# Fitting a minibinder to an archaeal DUF4258 protein

A threonine sits where a strand of the target gives way to a helix, and the binder reaches it from several sides. The target is a DUF4258 domain-containing protein from Archaea, and the binder has 64 residues.

Target sequence: MRDIHSLPILFTTHAAMALLERFKLDLDEAKHCIKTARIEKPIEKDGSIGILQSSSGIYKIRFVCTIKRNTPVIITAEECQ

Starting binder: NLNLSKETLFEIISLILRGISALRAAPDRNSKENLGAQEALIKARRAIVDEYPEKTKDMEFPAQ

Predicted structure:
């Protein structure tokens, strides 16, 4: 598990759109959610998919992420359940 | 007419995202004026992404 609190976090175009449109979160707010997220599925190697779960108000948010060149990249965000 | 470069599109989208963040951080973030401005910026970003899908699909944006 990598310490996502100390790394820059990147968001794809799709993830940024999903966060604003589905959860009314900008990227700074999403970064704060990610800092407190639980690891549902760890990223086992570069390019693999990981899943983080966090809450924001009434939403349970699942962040689908990967690591590229030692940098976390959020691919999308979806509502749990 | 404009065939905007990938670099220019990245700058424009980055400014839109910064603007949304500033509006959401303001004391009046829940005013009708502020919410309307947020929605306008969200729509503007969507329009740009839809107009330049190939140039924007692989972009990655940092949090502030």
């Amino acid at each position: 598990m990598r310490d996502i609190h100390s790394l820059p976090i990147l968001f794809t175009t799709h993830a940024a759109m999903a966060l604003l449109e589905r959860f009314k979160l900008d990227l700074d707010e999403a970064k704060h959610c990610i800092k407190t997220a639980r690891i549902e599925k760890p990223i086992e190697k570069d390019g693999s998919i990981g899943i983080l779960q966090s809450s924001s108000g009434i939403y349970k948010i699942r962040f689908v992420c990967t690591i590229k060149r030692n940098t976390p990249v959020i691919i999308t965000a979806e509502e749990c359940q | 007419n404009l065939n905007l470069s990938k670099e220019t599109l990245f700058e424009i989208i980055s400014l839109i995202l910064r603007g949304i963040s500033a509006l959401r951080a303001a004391p009046d973030r829940n005013s009708k004026e502020n919410l309307g401005a947020q929605e306008a910026l969200i729509k503007a970003r969507r329009a740009i992404v839809d107009e330049y899908p190939e140039k924007t699909k692989d972009m990655e944006f940092p949090a502030q």

Every structure here, and every gain, loss or tie, is a computational estimate rather than a measurement.

That threonine is target T13. Binder helix 1 meets target L20, K24, D26 and E29, while helix 2 lies along the target helix from T13 to E21. Helix 3 also reaches T13, then leads into a tail that follows target residues 9 to 11. Each candidate mutates the parent, meaning the best binder so far.

## Helix 2 and the tip of the tail

Problem: With R to M at position 46, is the candidate predicted to bind less well than the parent?

Solution: Yes, far less well. On helix 2, R46 rests against target M17 and forms a salt bridge with E21. Methionine cannot pair charges, which may matter in this parent, but the candidate has no reliable pose to inspect.

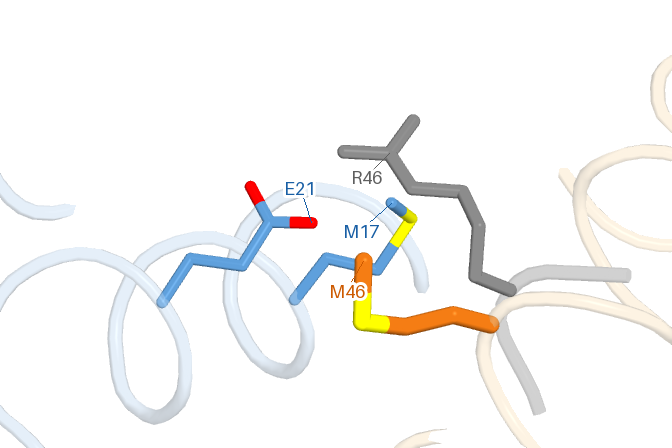
R to M at position 46, with the old side chain gray, the new one orange, and target M17 and E21 blue. Only one of the repeated predictions is pictured each time, with dashes for its possible hydrogen bonds; the description keeps to bonds found in a majority of the models.

Problem: Tighter or looser predicted binding after A to E at position 63?

Solution: Much looser. In the tail, A63 shares a backbone hydrogen bond with target I9 and nestles against L27 and K31. Glutamate yields no convincing complex, perhaps because a charged group suits the greasy L27 poorly.

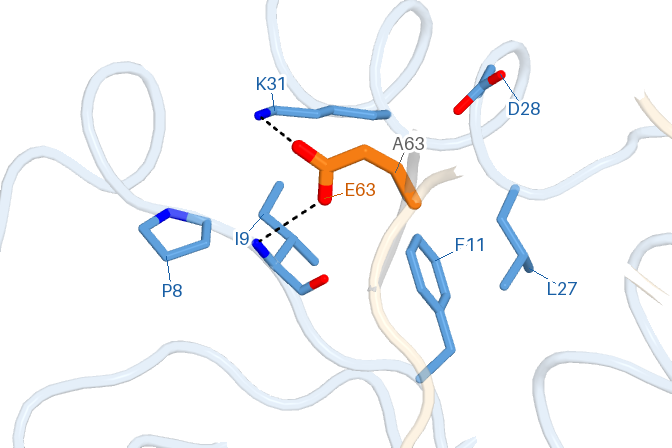
A to E at position 63, near target I9, L27, D28 and K31.

Problem: Is predicted binding gained or reduced with R to K at position 46?

Solution: Gained, and this candidate becomes the parent. Lysine keeps the positive charge but holds neither target M17 nor E21 steadily. Elsewhere, binder Q64 adds a backbone hydrogen bond to target K31. The contacts at position 46 do not themselves explain the gain.

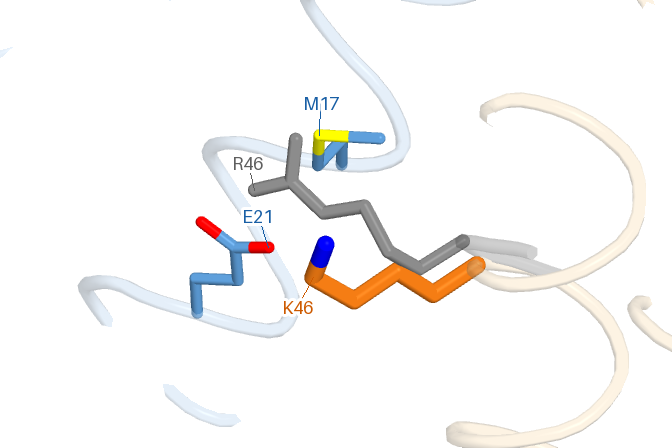
R to K at position 46, beside target M17 and E21.

Problem: Should we expect A to P at position 63 to weaken binding relative to the parent?

Solution: Yes, greatly, and the binder cannot be placed with confidence. Proline lacks the backbone NH that alanine can offer target I9, a loss this parent may be unable to absorb.

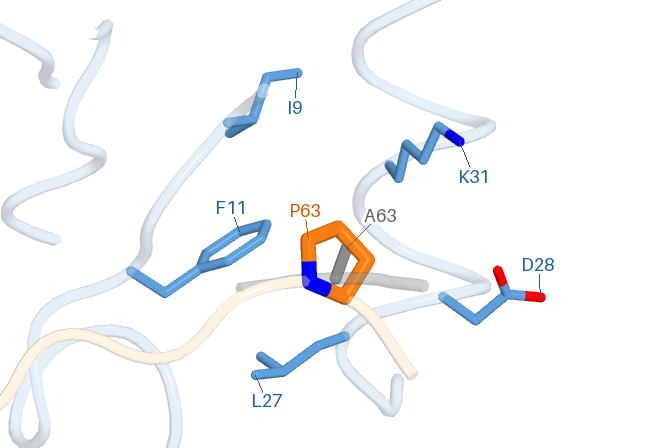
A to P at position 63, near target I9, F11, L27 and K31.

## The tail and the first two helices

Problem: Tighter or looser modelled binding after R to E at position 24, E to Q at position 60 and F to I at position 61?

Solution: Much looser, with no dependable pose. In the parent, R24 pairs with the target's acidic patch at D26 and E29, E60 pairs with target K68, and F61 lies against target T13. Reversing one charge and removing another could break both pairings, but the three effects cannot be separated.

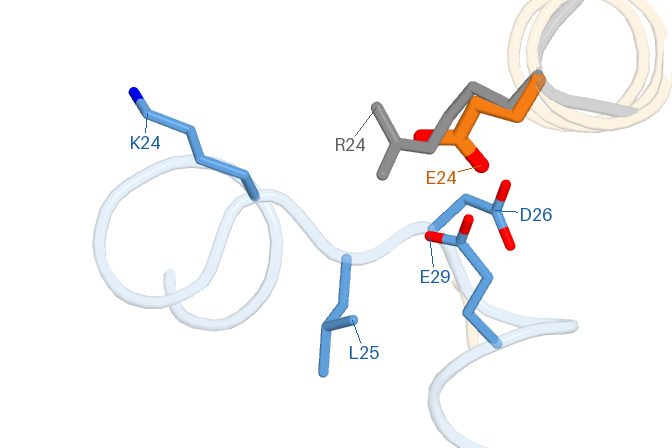
R to E at position 24, laid onto the parent's pose, with target K24, D26 and E29.

Problem: Is computed binding gained or reduced with Q to M at position 64?

Solution: Reduced. At the binder's last position, methionine keeps the backbone hydrogen bond to target D28. It loses glutamine's packing there and the bond to target K31, which plausibly loosens the tail's tip.

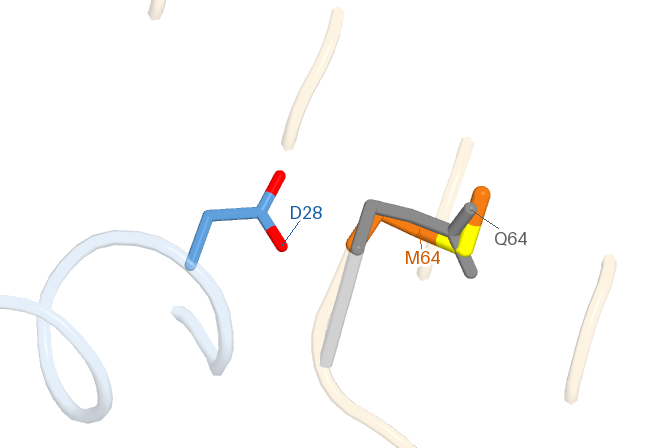
Q to M at position 64, beside target D28.

Problem: With V to I at position 49, M to N at position 59 and A to Y at position 63, is predicted binding weaker than the parent's?

Solution: Yes, far weaker, and the placement is uncertain. The parent's V49 touches target T13, and its M59 bonds to that residue's backbone. Tyrosine may be too bulky for alanine's place against target L27 and K31, though any of the mutations could contribute.

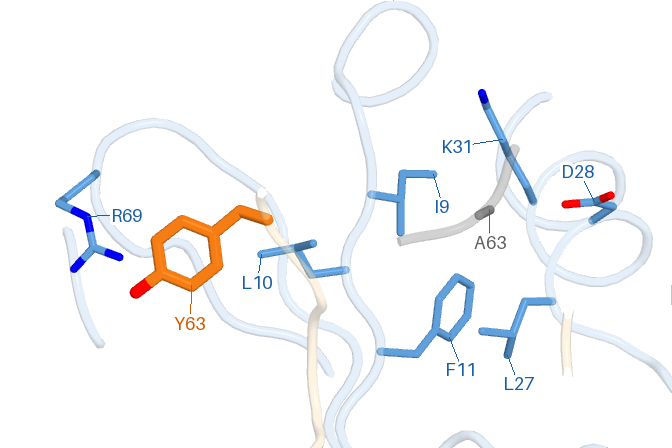
A to Y at position 63, laid onto the parent's pose, with target I9, F11, L27 and K31.

Problem: Tighter or looser predicted binding after A to K at position 37, M to L at position 59 and A to P at position 63?

Solution: Much looser, without a trustworthy complex. On helix 2, A37 has no lasting target contact, whereas M59 and A63 bond to the target backbone. The proline is already costly alone in this parent, so we learn little about the lysine.

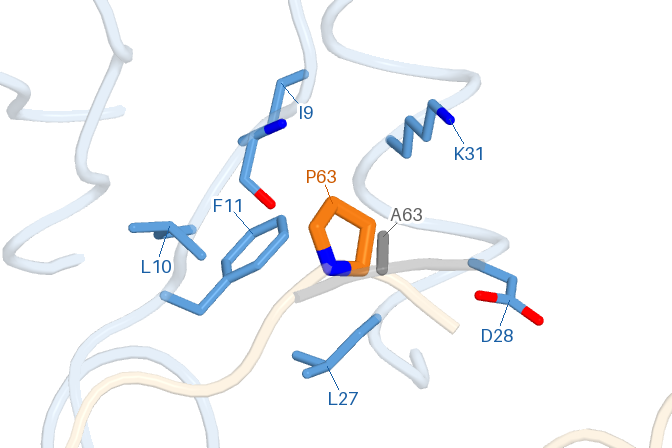
A to P at position 63, laid onto the parent's pose, with target I9, F11, L27 and K31.

Problem: Is modelled binding gained or reduced with M to L at position 59 alone?

Solution: Sharply reduced, and no clear pose emerges. M59 holds target T13 through its backbone, which leucine also has, so the contacts do not explain the loss.

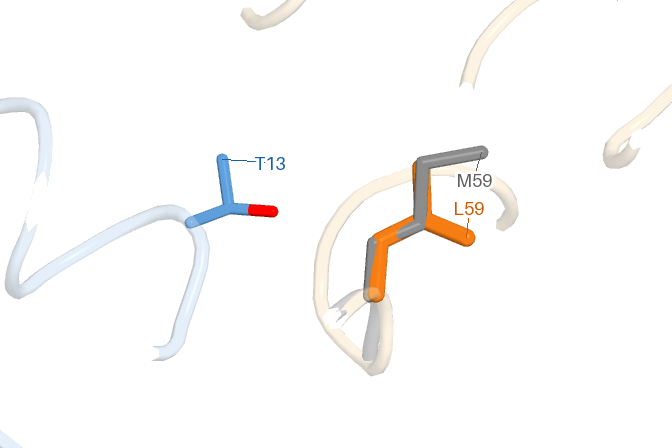
M to L at position 59, beside target T13.

Problem: With I to Y at position 20, K to N at position 57 and Q to R at position 64, is the candidate expected to bind less well?

Solution: Yes, far less well. On helix 1, tyrosine keeps isoleucine's contact with target L20 and also reaches D26. Position 57, on helix 3, only grazes target T13 either way. Arginine keeps the contacts with target D28 but drops the bond to K31, as methionine does at position 64. That loss or tyrosine's bulk may contribute.

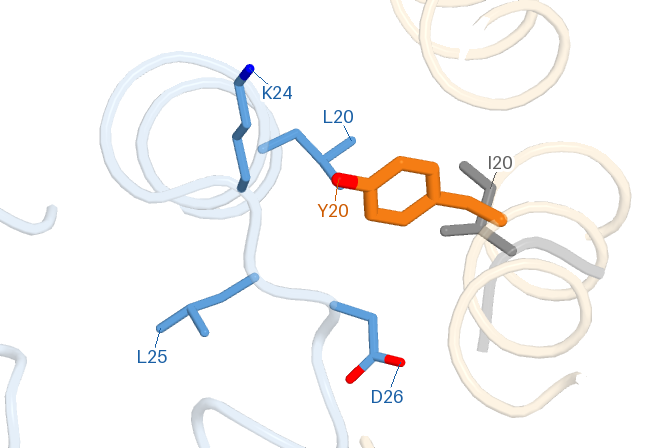
I to Y at position 20, near target L20, K24, L25 and D26.

## Around target T13

Problem: Tighter or looser computed binding after T to V at position 56?

Solution: Much looser, leaving the pose in doubt. On helix 3, T56 makes a backbone hydrogen bond to target T13. Valine is similar in size but has no hydroxyl, which this parent might need for its local shape.

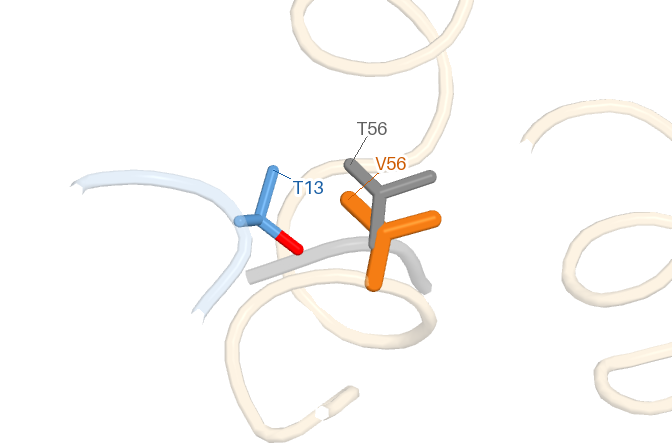
T to V at position 56, beside target T13.

Problem: Is predicted binding gained or reduced with F to V at position 61?

Solution: Greatly reduced, with no settled placement. F61 pairs its backbone with target F11 and leans on T13. The smaller valine probably fills too little space to seat the tail.

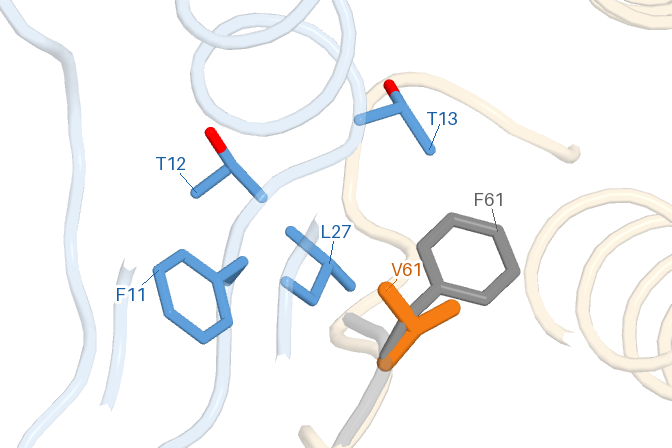
F to V at position 61, near target F11, T12, T13 and L27.

Problem: With R to F at position 45, T to V at position 56 and A to P at position 63, is the candidate predicted to bind less well?

Solution: No, it is predicted to bind better, and it becomes the parent. On helix 2, R45 bonds to the backbone of target T13 and touches M17. Phenylalanine gives up that bond and spreads across target T13, A16, M17 and L20, a largely nonpolar surface suited to a ring. V56 keeps its backbone bond and now packs against target T13, while P63 trades the bond to target I9 for contact with F11.

Elsewhere, binder K46 gains contact with target M17, V49 leaves target T13, and Q64 loses its backbone bonds. Since the valine and proline each hurt alone, the mutations appear to depend on one another. The ring may compensate for them, but no candidate isolates it.

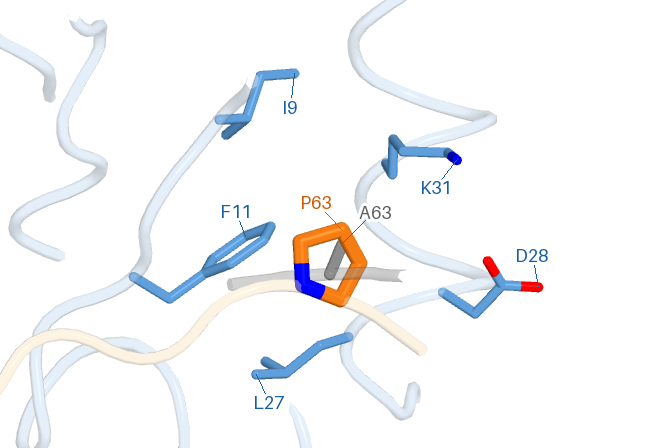
A to P at position 63, with target I9, F11, L27 and K31.

## The charged contacts

Problem: Tighter or looser modelled binding after K to E at position 46?

Solution: Neither, really, so the parent stays. K46 now touches target M17 and forms a salt bridge with E21. Glutamate keeps the M17 contact but puts like charges together, suggesting that this parent depends little on the bridge.

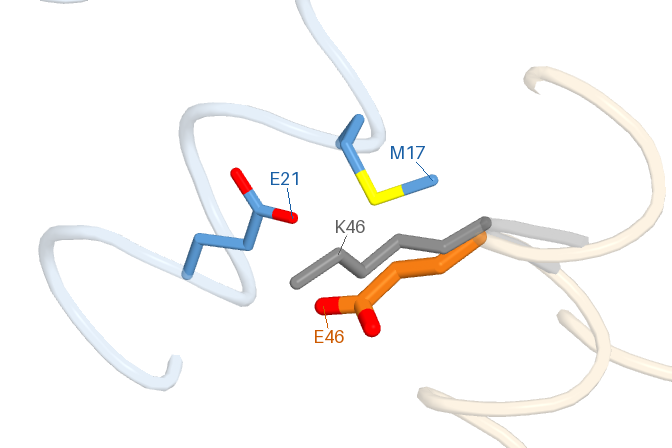
K to E at position 46, beside target M17 and E21.

Problem: Is computed binding gained or reduced with L to R at position 17, S to L at position 21 and E to D at position 60?

Solution: Heavily reduced. On helix 1, L17 only brushes target A16, L20 and L27, whereas arginine presses on L27. Leucine at position 21 loses serine's hydrogen bond to target D26. The shorter D60 keeps target L10 and K68 but no longer reaches V73. Binder R24 also stops packing against target D26, and M59 loses its bond to target T13. Several losses may add up.

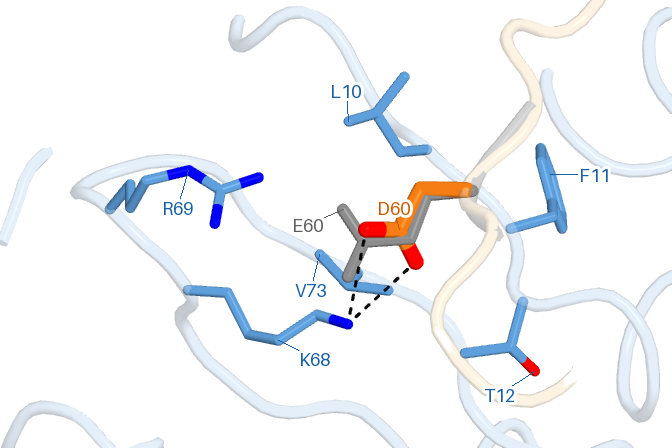
E to D at position 60, near target L10, K68 and V73.

Problem: With R to K at position 24, G to A at position 36 and M to L at position 59, is the candidate expected to bind less well?

Solution: No, about as well, and the parent stays. Lysine preserves arginine's bond to the backbone of target K24 and its salt bridge with E29. Position 36, on helix 2, has no steady contact either way. L59 keeps the backbone bond to target T13, so a mutation that is costly in an earlier parent is tolerated in this company.

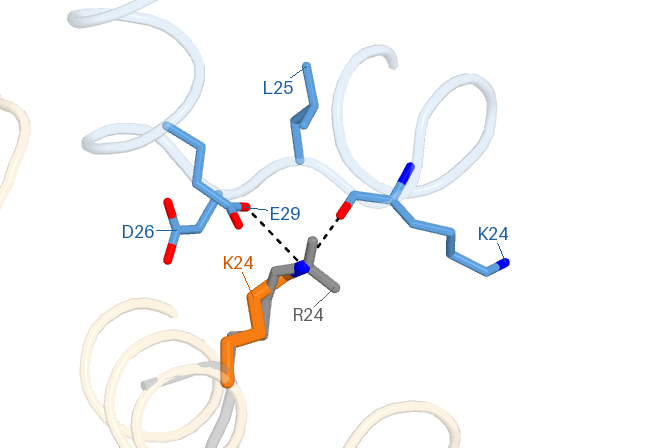
R to K at binder position 24, near target K24, D26 and E29.

## The whole interface

The best design carries R to F at position 45, R to K at position 46, T to V at position 56 and A to P at position 63. It is predicted to bind far better than the start, with a confidently modelled interface.

Final binder: NLNLSKETLFEIISLILRGISALRAAPDRNSKENLGAQEALIKAFKAIVDEYPEKVKDMEFPPQ

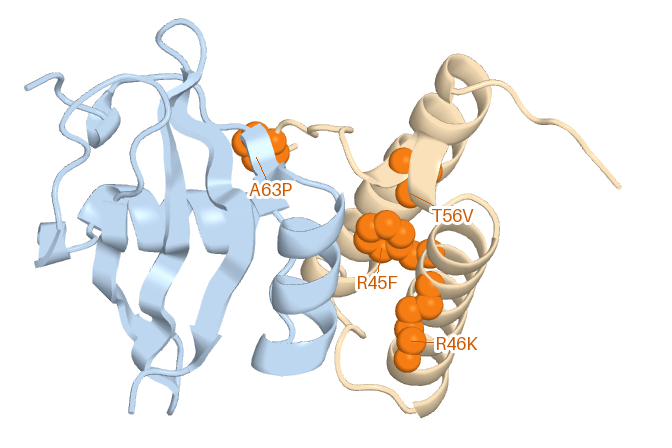
The final complex, with the target pale blue, the binder pale orange and the side chains that differ from the start as orange spheres.

What does this target want? The predictions favor nonpolar cover for its helix from T13 to L20, supplied by binder I20, I42, F45 and V56. They favor a tail whose backbone pairs with the target at binder positions 59 and 61, with a ring at 61 and an acid at 60 reaching target K68. F45, V56 and P63 are supported only as a set.

On helix 1, the favored designs keep a positive side chain at position 24 facing target E29, and a small hydrogen bond donor at 21 facing target D26. Lysine is favored over arginine at position 46 early on, though its charge appears to matter little in the final setting.

The predictions argue against glutamate at position 63, valine at 61 and, in the parents tested, methionine at 46 or 64. They also caution against assuming that a mutation's effect carries over when the residues around it change.